User: How does a small helical protein hold on to a surface of exposed hydrophobic side chains edged by loops and acidic residues? It has to cover the greasy parts without stranding the polar ones. My target is a SEC7 domain-containing protein from Bilateria.

Target sequence: MGSDHFNTKPKRGITFLQENDILQKPLNYDELALFLRENPRLEKRMIGEYISDRENTDVLTAFVRQFNFVGVPIDEALRVYLEAFRLPGEAPLIQRIIEHFAEHWYTSNQSPFVDVDAAFTLAYAILMLNTDQHNPNSKRQNAPMRMEDFKKNLSG

Starting minibinder: SRIKKIAEMMRELGGEYGYTEEEYEEAAEVLVEMIRKLVEKKPEDALLVMLYAARALGLPEKVEAVFLEILKEIGSEKADKVAEEIKALFNQ

Structure prediction before any mutation:
């Protein structure tokens, strides 16, 4: 089974799927990204290890573009994105994964920020400051908070 | 060091991911540098990032404390101004 091979050694699993005509030769990044997104038998840890590997950056790019973030608040978009795989522990890998997310979100939406670096910083801050109360199924996906609303909530 | 203090504060907030102390120190260095760049370019974006992060995470006092330590680590005139603005908002 291709999923079992991927969950053991992703690179060999992909080769196995190509040899059995399930994935194209040469590797099609969009096809593989869709396979990673839609196959429920793939372990999220193994998906995370594969897309975070520097050799597989083209797959990471294709994987991120599978998400439709148009009109989605950045915190909700990030939650949906991070439910699809397990983050690695190494800071440079985390940065790259979040940078690809933030660029896609930023180009998909009209942002209040000057440029993508602000969206990248916000996504990284939300991730690294995540609390025990963070819940992917939470209804915390409200419209972007305005300064007035924030001040009222704190002053209350 | 202040980086280690920031990392410890981040670790206390985000312990569900199971990152090591060393991984949180690296993350703190990254976050400080990201915010330093925003403060240099446009302090208003840095302020918005901090306010949106506080709302998204639901613990505004603890999140504010982390950002204030980050702004102290940066230590520039613009960072000090952002820190005063954050304090004013949370105390009003």

Expert: The starting binder lays its second and third helices across that surface, and each design substitutes binder residues in the best version so far, the reference. All structures and effects here come from comparing computed models, not from measurements.

User: Should Gly15 to Ser with Ala56 to Ser be considered a gain in binding?

Expert: Yes, a gain is predicted, and this becomes the reference. Position 15, in a loop, makes no steady contact either way. Ala56, in helix 3, packs on target Asp75 and makes a backbone hydrogen bond to target Arg140, whereas serine only grazes Asp75. Binder Phe67 picks up target Ala125, but the contacts don't clearly explain the gain.

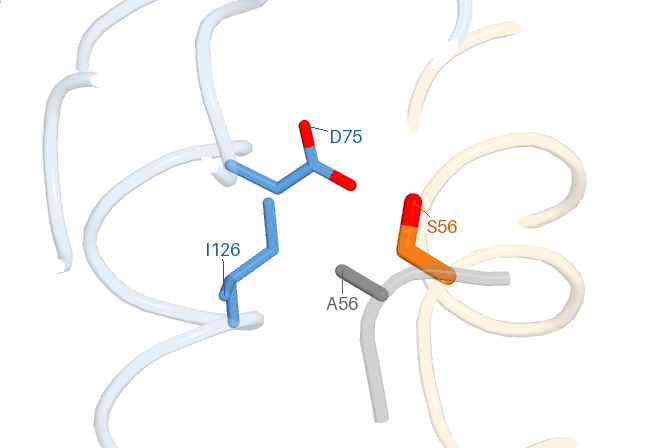
Ala56 to Ser near target Asp75 and Ile126, with the old side chain gray, the new one orange and target residues blue. Each close-up shows one of several predicted models, with close polar atoms joined by dashes; the text follows the consensus of the predictions, so the two can differ.

User: Does Gly58 to Lys make a stronger binder or a weaker one?

Expert: A much weaker one, by prediction. This loop glycine brushes target Gln141, while lysine finds no steady partner. The binder shifts, pulling its Met10 and Leu13 off target Leu129. The loop may need glycine's backbone freedom.

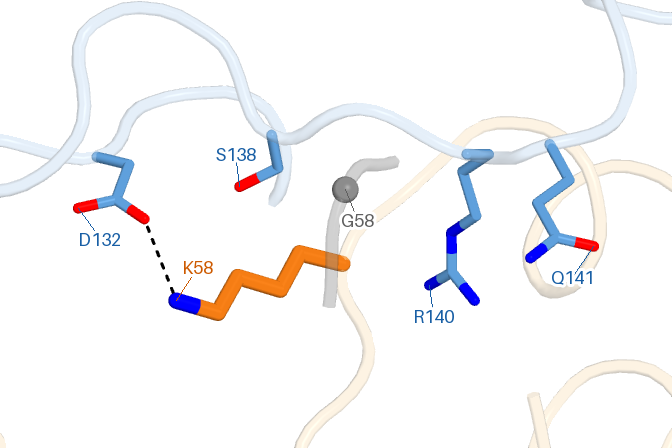
Gly58 to Lys near target Asp132, Arg140 and Gln141.

User: Estimate the effect of Glu23 to Met with Leu51 to Met.

Expert: They likely impair binding severely. In helix 2, position 23 loses its contact with target Gly89. In helix 3, Met51 keeps target Phe150 but lets go of Leu154. The binder repositions, and neither substitution can be singled out.

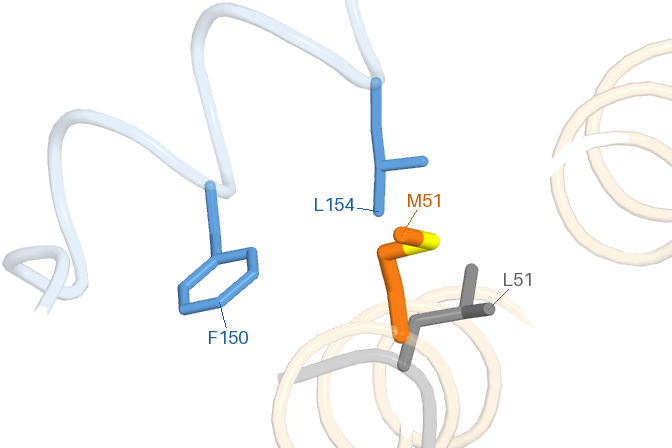
Leu51 to Met beside target Phe150 and Leu154.

User: Does Glu12 to Asn gain or lose affinity?

Expert: Neither, in the model, so the reference stays. Neither side chain at this helix 1 position steadily touches the target, which probably makes the charge dispensable.

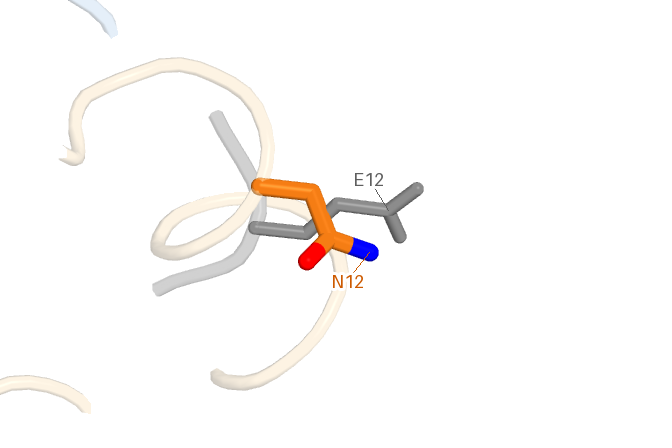
Glu12 to Asn, with no target residue close enough to draw.

User: Assume Leu13 to Phe and Arg55 to Ser are introduced. Does binding drop?

Expert: Yes, it is predicted to drop sharply. Leu13 in helix 1 packs on target Leu129, but phenylalanine holds no steady contact. Arg55 in helix 3 lies on target Phe150, with a backbone hydrogen bond to Asn142; short serine hardly reaches Phe150. Loosening both places may explain why the binder moves.

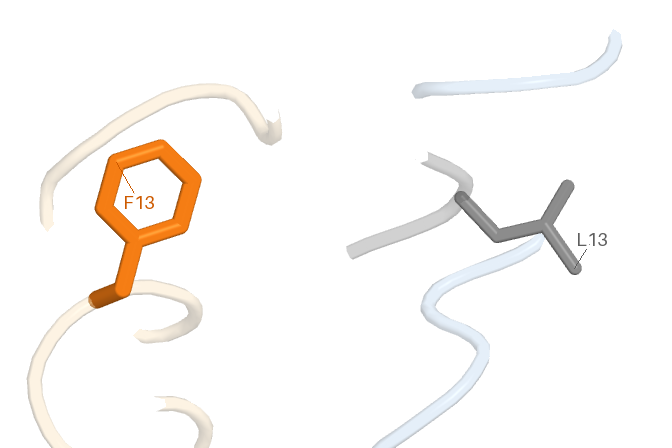
Leu13 to Phe, with the old binder laid onto the new pose and no target residue close enough to draw.

User: Would Asp45 to Glu count as gaining binding?

Expert: Yes, the model favors it, and it is carried forward. In helix 3, aspartate only skims target Phe113, Val114 and Asp115. Glutamate packs on target Phe113, Val114 and Ala118, and hydrogen bonds to the backbone of Val114 and Asp115. Its extra methylene plausibly brings the carboxylate within reach of that loop's amides.

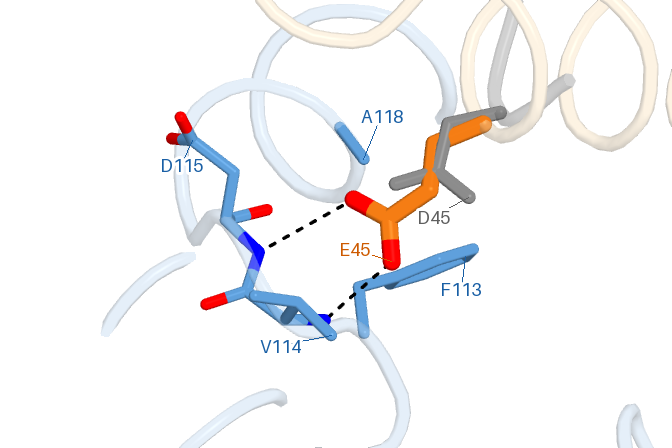
Asp45 to Glu beside target Phe113, Val114, Asp115 and Ala118.

User: Stronger or weaker with Leu38 to Trp and Ser56 to Phe?

Expert: Far weaker, as predicted. Leu38 in helix 2 rests on target Asp117, Ala118 and Thr121, while Ser56 grazes target Pro144. With both aromatics, the model cannot place the binder reliably. Crowding is plausible, but either ring could be responsible.

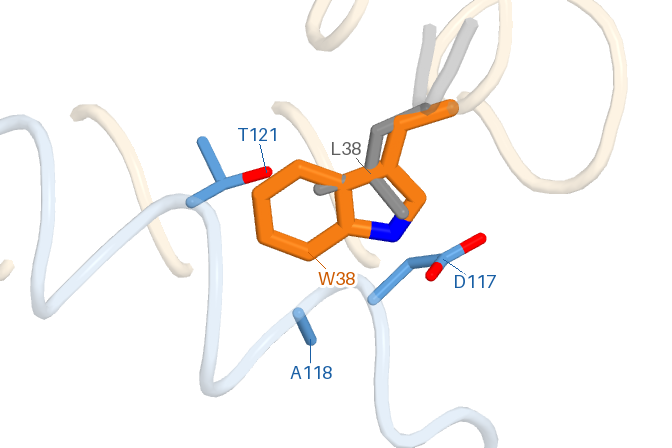
Leu38 to Trp near target Asp117, Ala118 and Thr121.

User: What is your estimate for Leu51 to Asp?

Expert: It likely maintains binding, and the reference is unchanged. Aspartate gives up leucine's packing on target Phe150 and Leu154, while binder Leu48 picks up Leu154. That suggests a forgiving edge, and that losing Leu154 does not by itself explain the earlier methionine design.

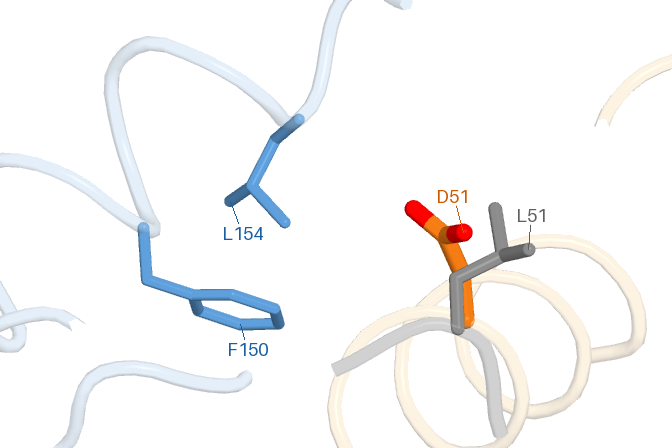
Leu51 to Asp beside target Phe150 and Leu154.

User: Is affinity gained or lost with Val49 to Ala and Pro60 to Leu?

Expert: It is predicted to be lost. Val49, in helix 3, nestles among target Phe113, Ala118, Thr121 and Leu122; alanine reaches only Phe113. Position 60, in helix 4, makes no steady contact either way. An underfilled pocket is the likelier cause, though replacing proline could also matter.

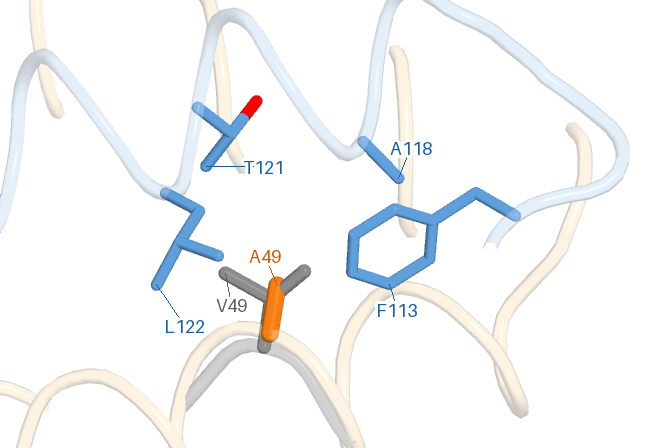
Val49 to Ala among target Phe113, Ala118, Thr121 and Leu122.

User: Suppose Ala27 becomes Tyr and Leu31 becomes Phe. Does binding fall?

Expert: No, it is predicted to rise, making this the reference. Both sit in helix 2. Tyr27 keeps alanine's contacts with target Tyr124 and Met128, extends to Ala91 and Ile94, and hydrogen bonds to the Gly89 backbone. Phe31 covers target Tyr124, Ala125 and Leu129, as leucine does. Binder Tyr19 cedes target Ile94 and Met128 but regains a hydrogen bond to the Pro88 backbone. This patch seems to have room for rings, though the credit can't be divided.

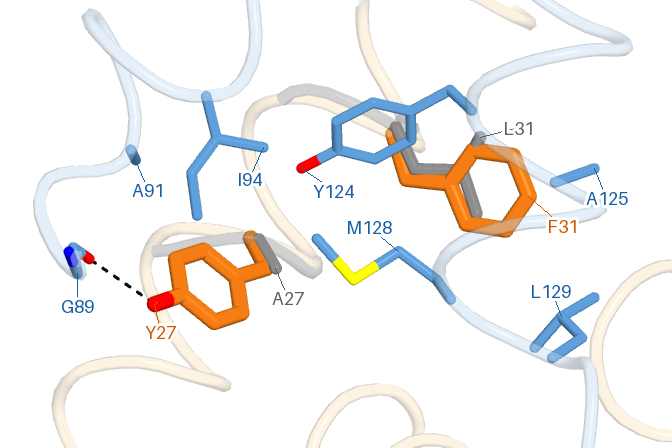
Ala27 to Tyr and Leu31 to Phe against target Gly89, Ile94, Tyr124, Met128 and Leu129.

User: Should I expect a gain from Val49 to Trp with Gly58 to Leu?

Expert: No, a large loss is predicted. Tryptophan keeps valine's partners, adding target Ala125 and a hydrogen bond to the Ala118 backbone. Leu58 packs on target Asn130 and Asp132, where glycine only brushes Asn135. Yet binder Lys37 loses its salt bridge to target Asp117. The ring may wedge the helices away, or the loop may again miss its glycine.

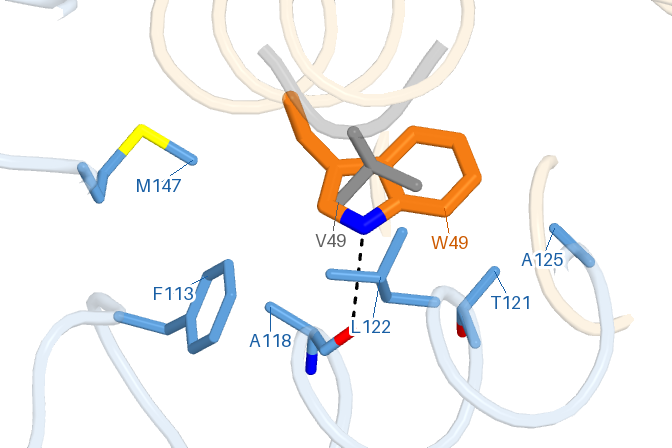
Val49 to Trp among target Phe113, Ala118, Thr121, Leu122 and Ala125.

User: Which describes Val49 to Phe with Ala54 to Val, stronger or weaker?

Expert: Weaker, in the model. Phe49 retains target Phe113, Thr121 and Leu122 but loses Ala118, and binder Lys37 and Leu38 leave target Asp117. Position 54, in helix 3, has no steady contact before or after. The pocket appears sized for valine, although every replacement there comes with a second substitution.

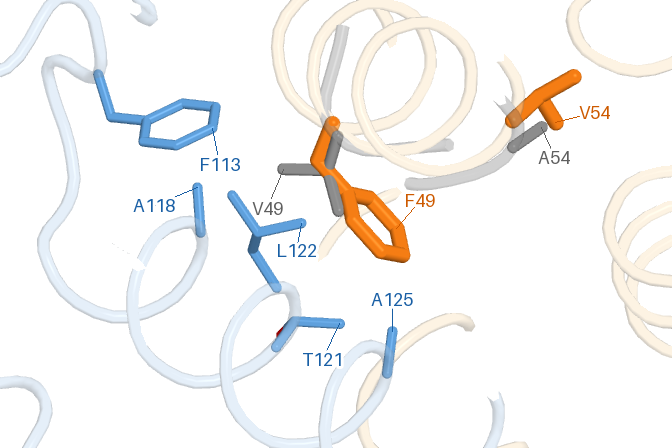
Val49 to Phe and Ala54 to Val, with target Phe113, Ala118, Thr121 and Leu122.

User: Does Val66 to Ile improve, impair or maintain binding?

Expert: It likely maintains it, so valine stays. Both branched side chains pack from helix 4 onto target Leu129, and the extra carbon finds no new partner.

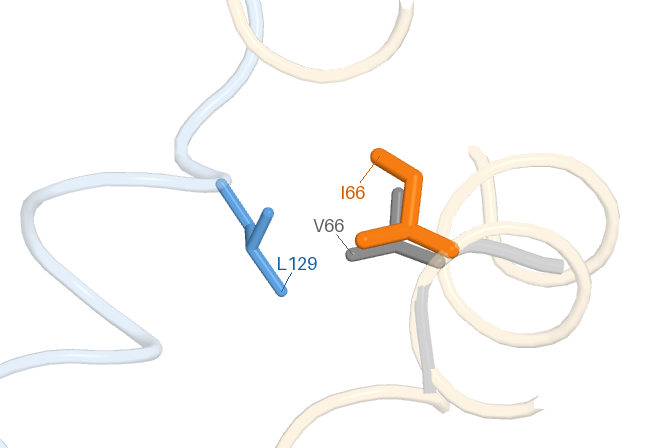
Val66 to Ile beside target Leu129.

User: Tell me whether Arg55 to Lys gains or loses affinity.

Expert: Neither is predicted, and arginine stays. Both lie on target Phe150, suggesting that a long, positively charged side chain suffices without the guanidinium group.

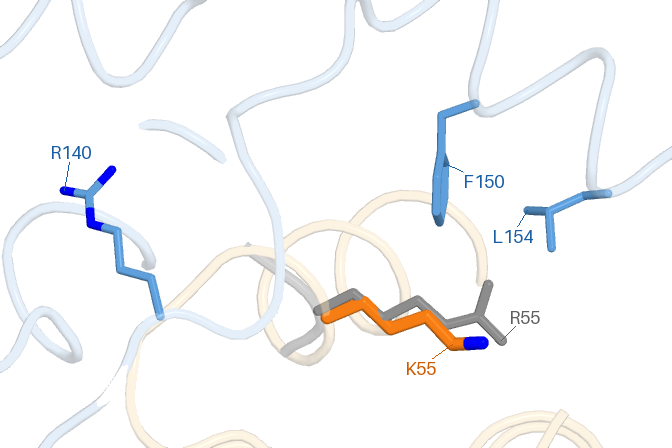
Arg55 to Lys near target Arg140, Phe150 and Leu154.

User: Assume Glu45 to Gln. Is binding expected to drop?

Expert: Yes, a drop is expected. Glutamine keeps target Phe113 and Val114, including the Val114 backbone hydrogen bond, but loses Ala118 and the bond to Asp115. The salt bridge from binder Lys37 to target Asp117 also goes. Length alone seems insufficient: a carboxylate accepts hydrogen bonds through both oxygens, whereas an amide has only one.

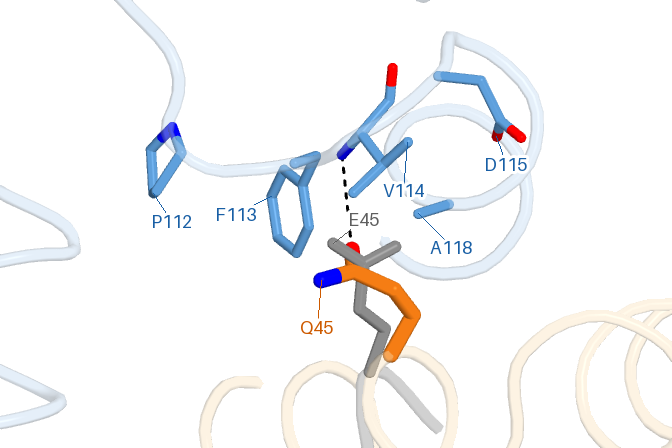
Glu45 to Gln beside target Phe113, Val114, Asp115 and Ala118.

User: Is Tyr19 to Pro a gain-of-binding substitution?

Expert: No, predicted binding is far weaker. This loop tyrosine hydrogen bonds to the backbone of target Pro88 and packs on Gly89. With proline, no dependable binding arrangement emerges. Proline lacks both the reach and the hydroxyl, and may distort the turn into helix 2.

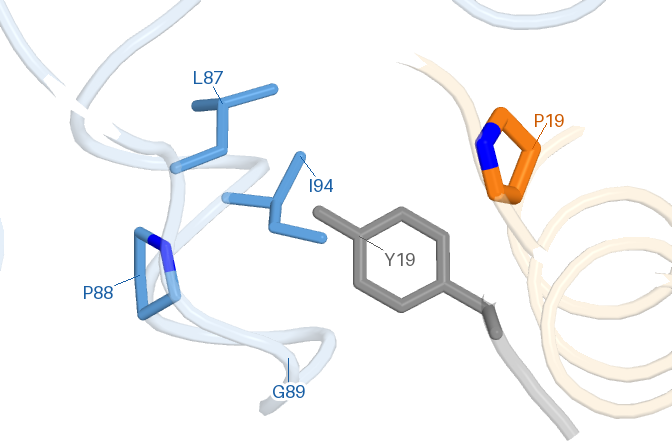
Tyr19 to Pro, laid onto the earlier design's pose, near target Leu87, Pro88, Gly89 and Ile94.

User: Do Tyr24 to Asn and Leu57 to Ala give a stronger or weaker binder?

Expert: A much weaker one, by prediction. Position 24, in helix 2, trades a glancing contact with target Met128 for others with Asp132 and His134. Leu57, in a loop, packs on target Ile126, Leu129 and Asn130; alanine keeps only Leu129. The binder shifts, perhaps from that lost packing, though Tyr24 could also support the fold.

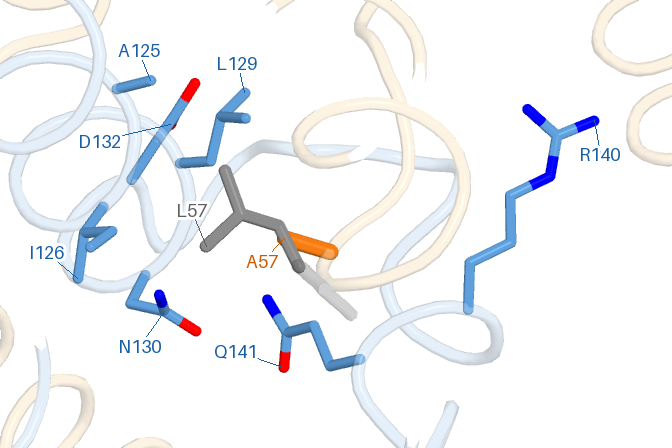
Leu57 to Ala near target Ile126, Leu129 and Asn130.

User: Which design is best overall, and what does this target want?

Expert: The best carries Gly15 to Ser, Ala27 to Tyr, Leu31 to Phe, Asp45 to Glu and Ala56 to Ser. It is predicted to bind far better than the start, with a confidently modelled interface.

Final sequence: SRIKKIAEMMRELGSEYGYTEEEYEEYAEVFVEMIRKLVEKKPEEALLVMLYAARSLGLPEKVEAVFLEILKEIGSEKADKVAEEIKALFNQ

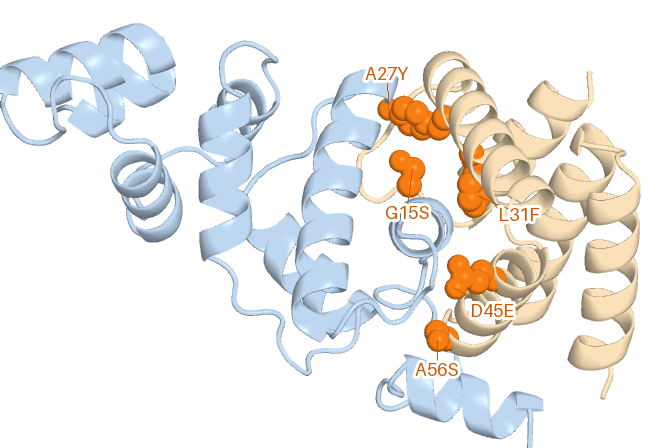
The final complex, with the target pale blue, the binder pale orange and side chains that differ from the start as orange spheres.

The predictions favor hydrophobic cover matched to the available room. On the binder, that means aromatic Tyr27 and Phe31 over the target patch around Ile94, Tyr124, Met128 and Leu129, compact Val49 between target Phe113 and Leu122, and leucines at 38 and 57. At the edges they favor hydrogen bonds to target backbone: Tyr19 to Pro88, Tyr27 to Gly89, and Glu45, with both its length and its carboxylate, to Val114 and Asp115. Binder Lys37 and Lys41 complement target Asp117 and Asp115.

Binder positions 12, 51, 55 and 66 tolerate at least some change. The predictions argue against proline at 19, replacing Gly58, or shortening or neutralizing Glu45. Less certainly, because those substitutions come in pairs, they disfavor resizing Val49, trimming Leu57, or placing large rings at 38 and 56.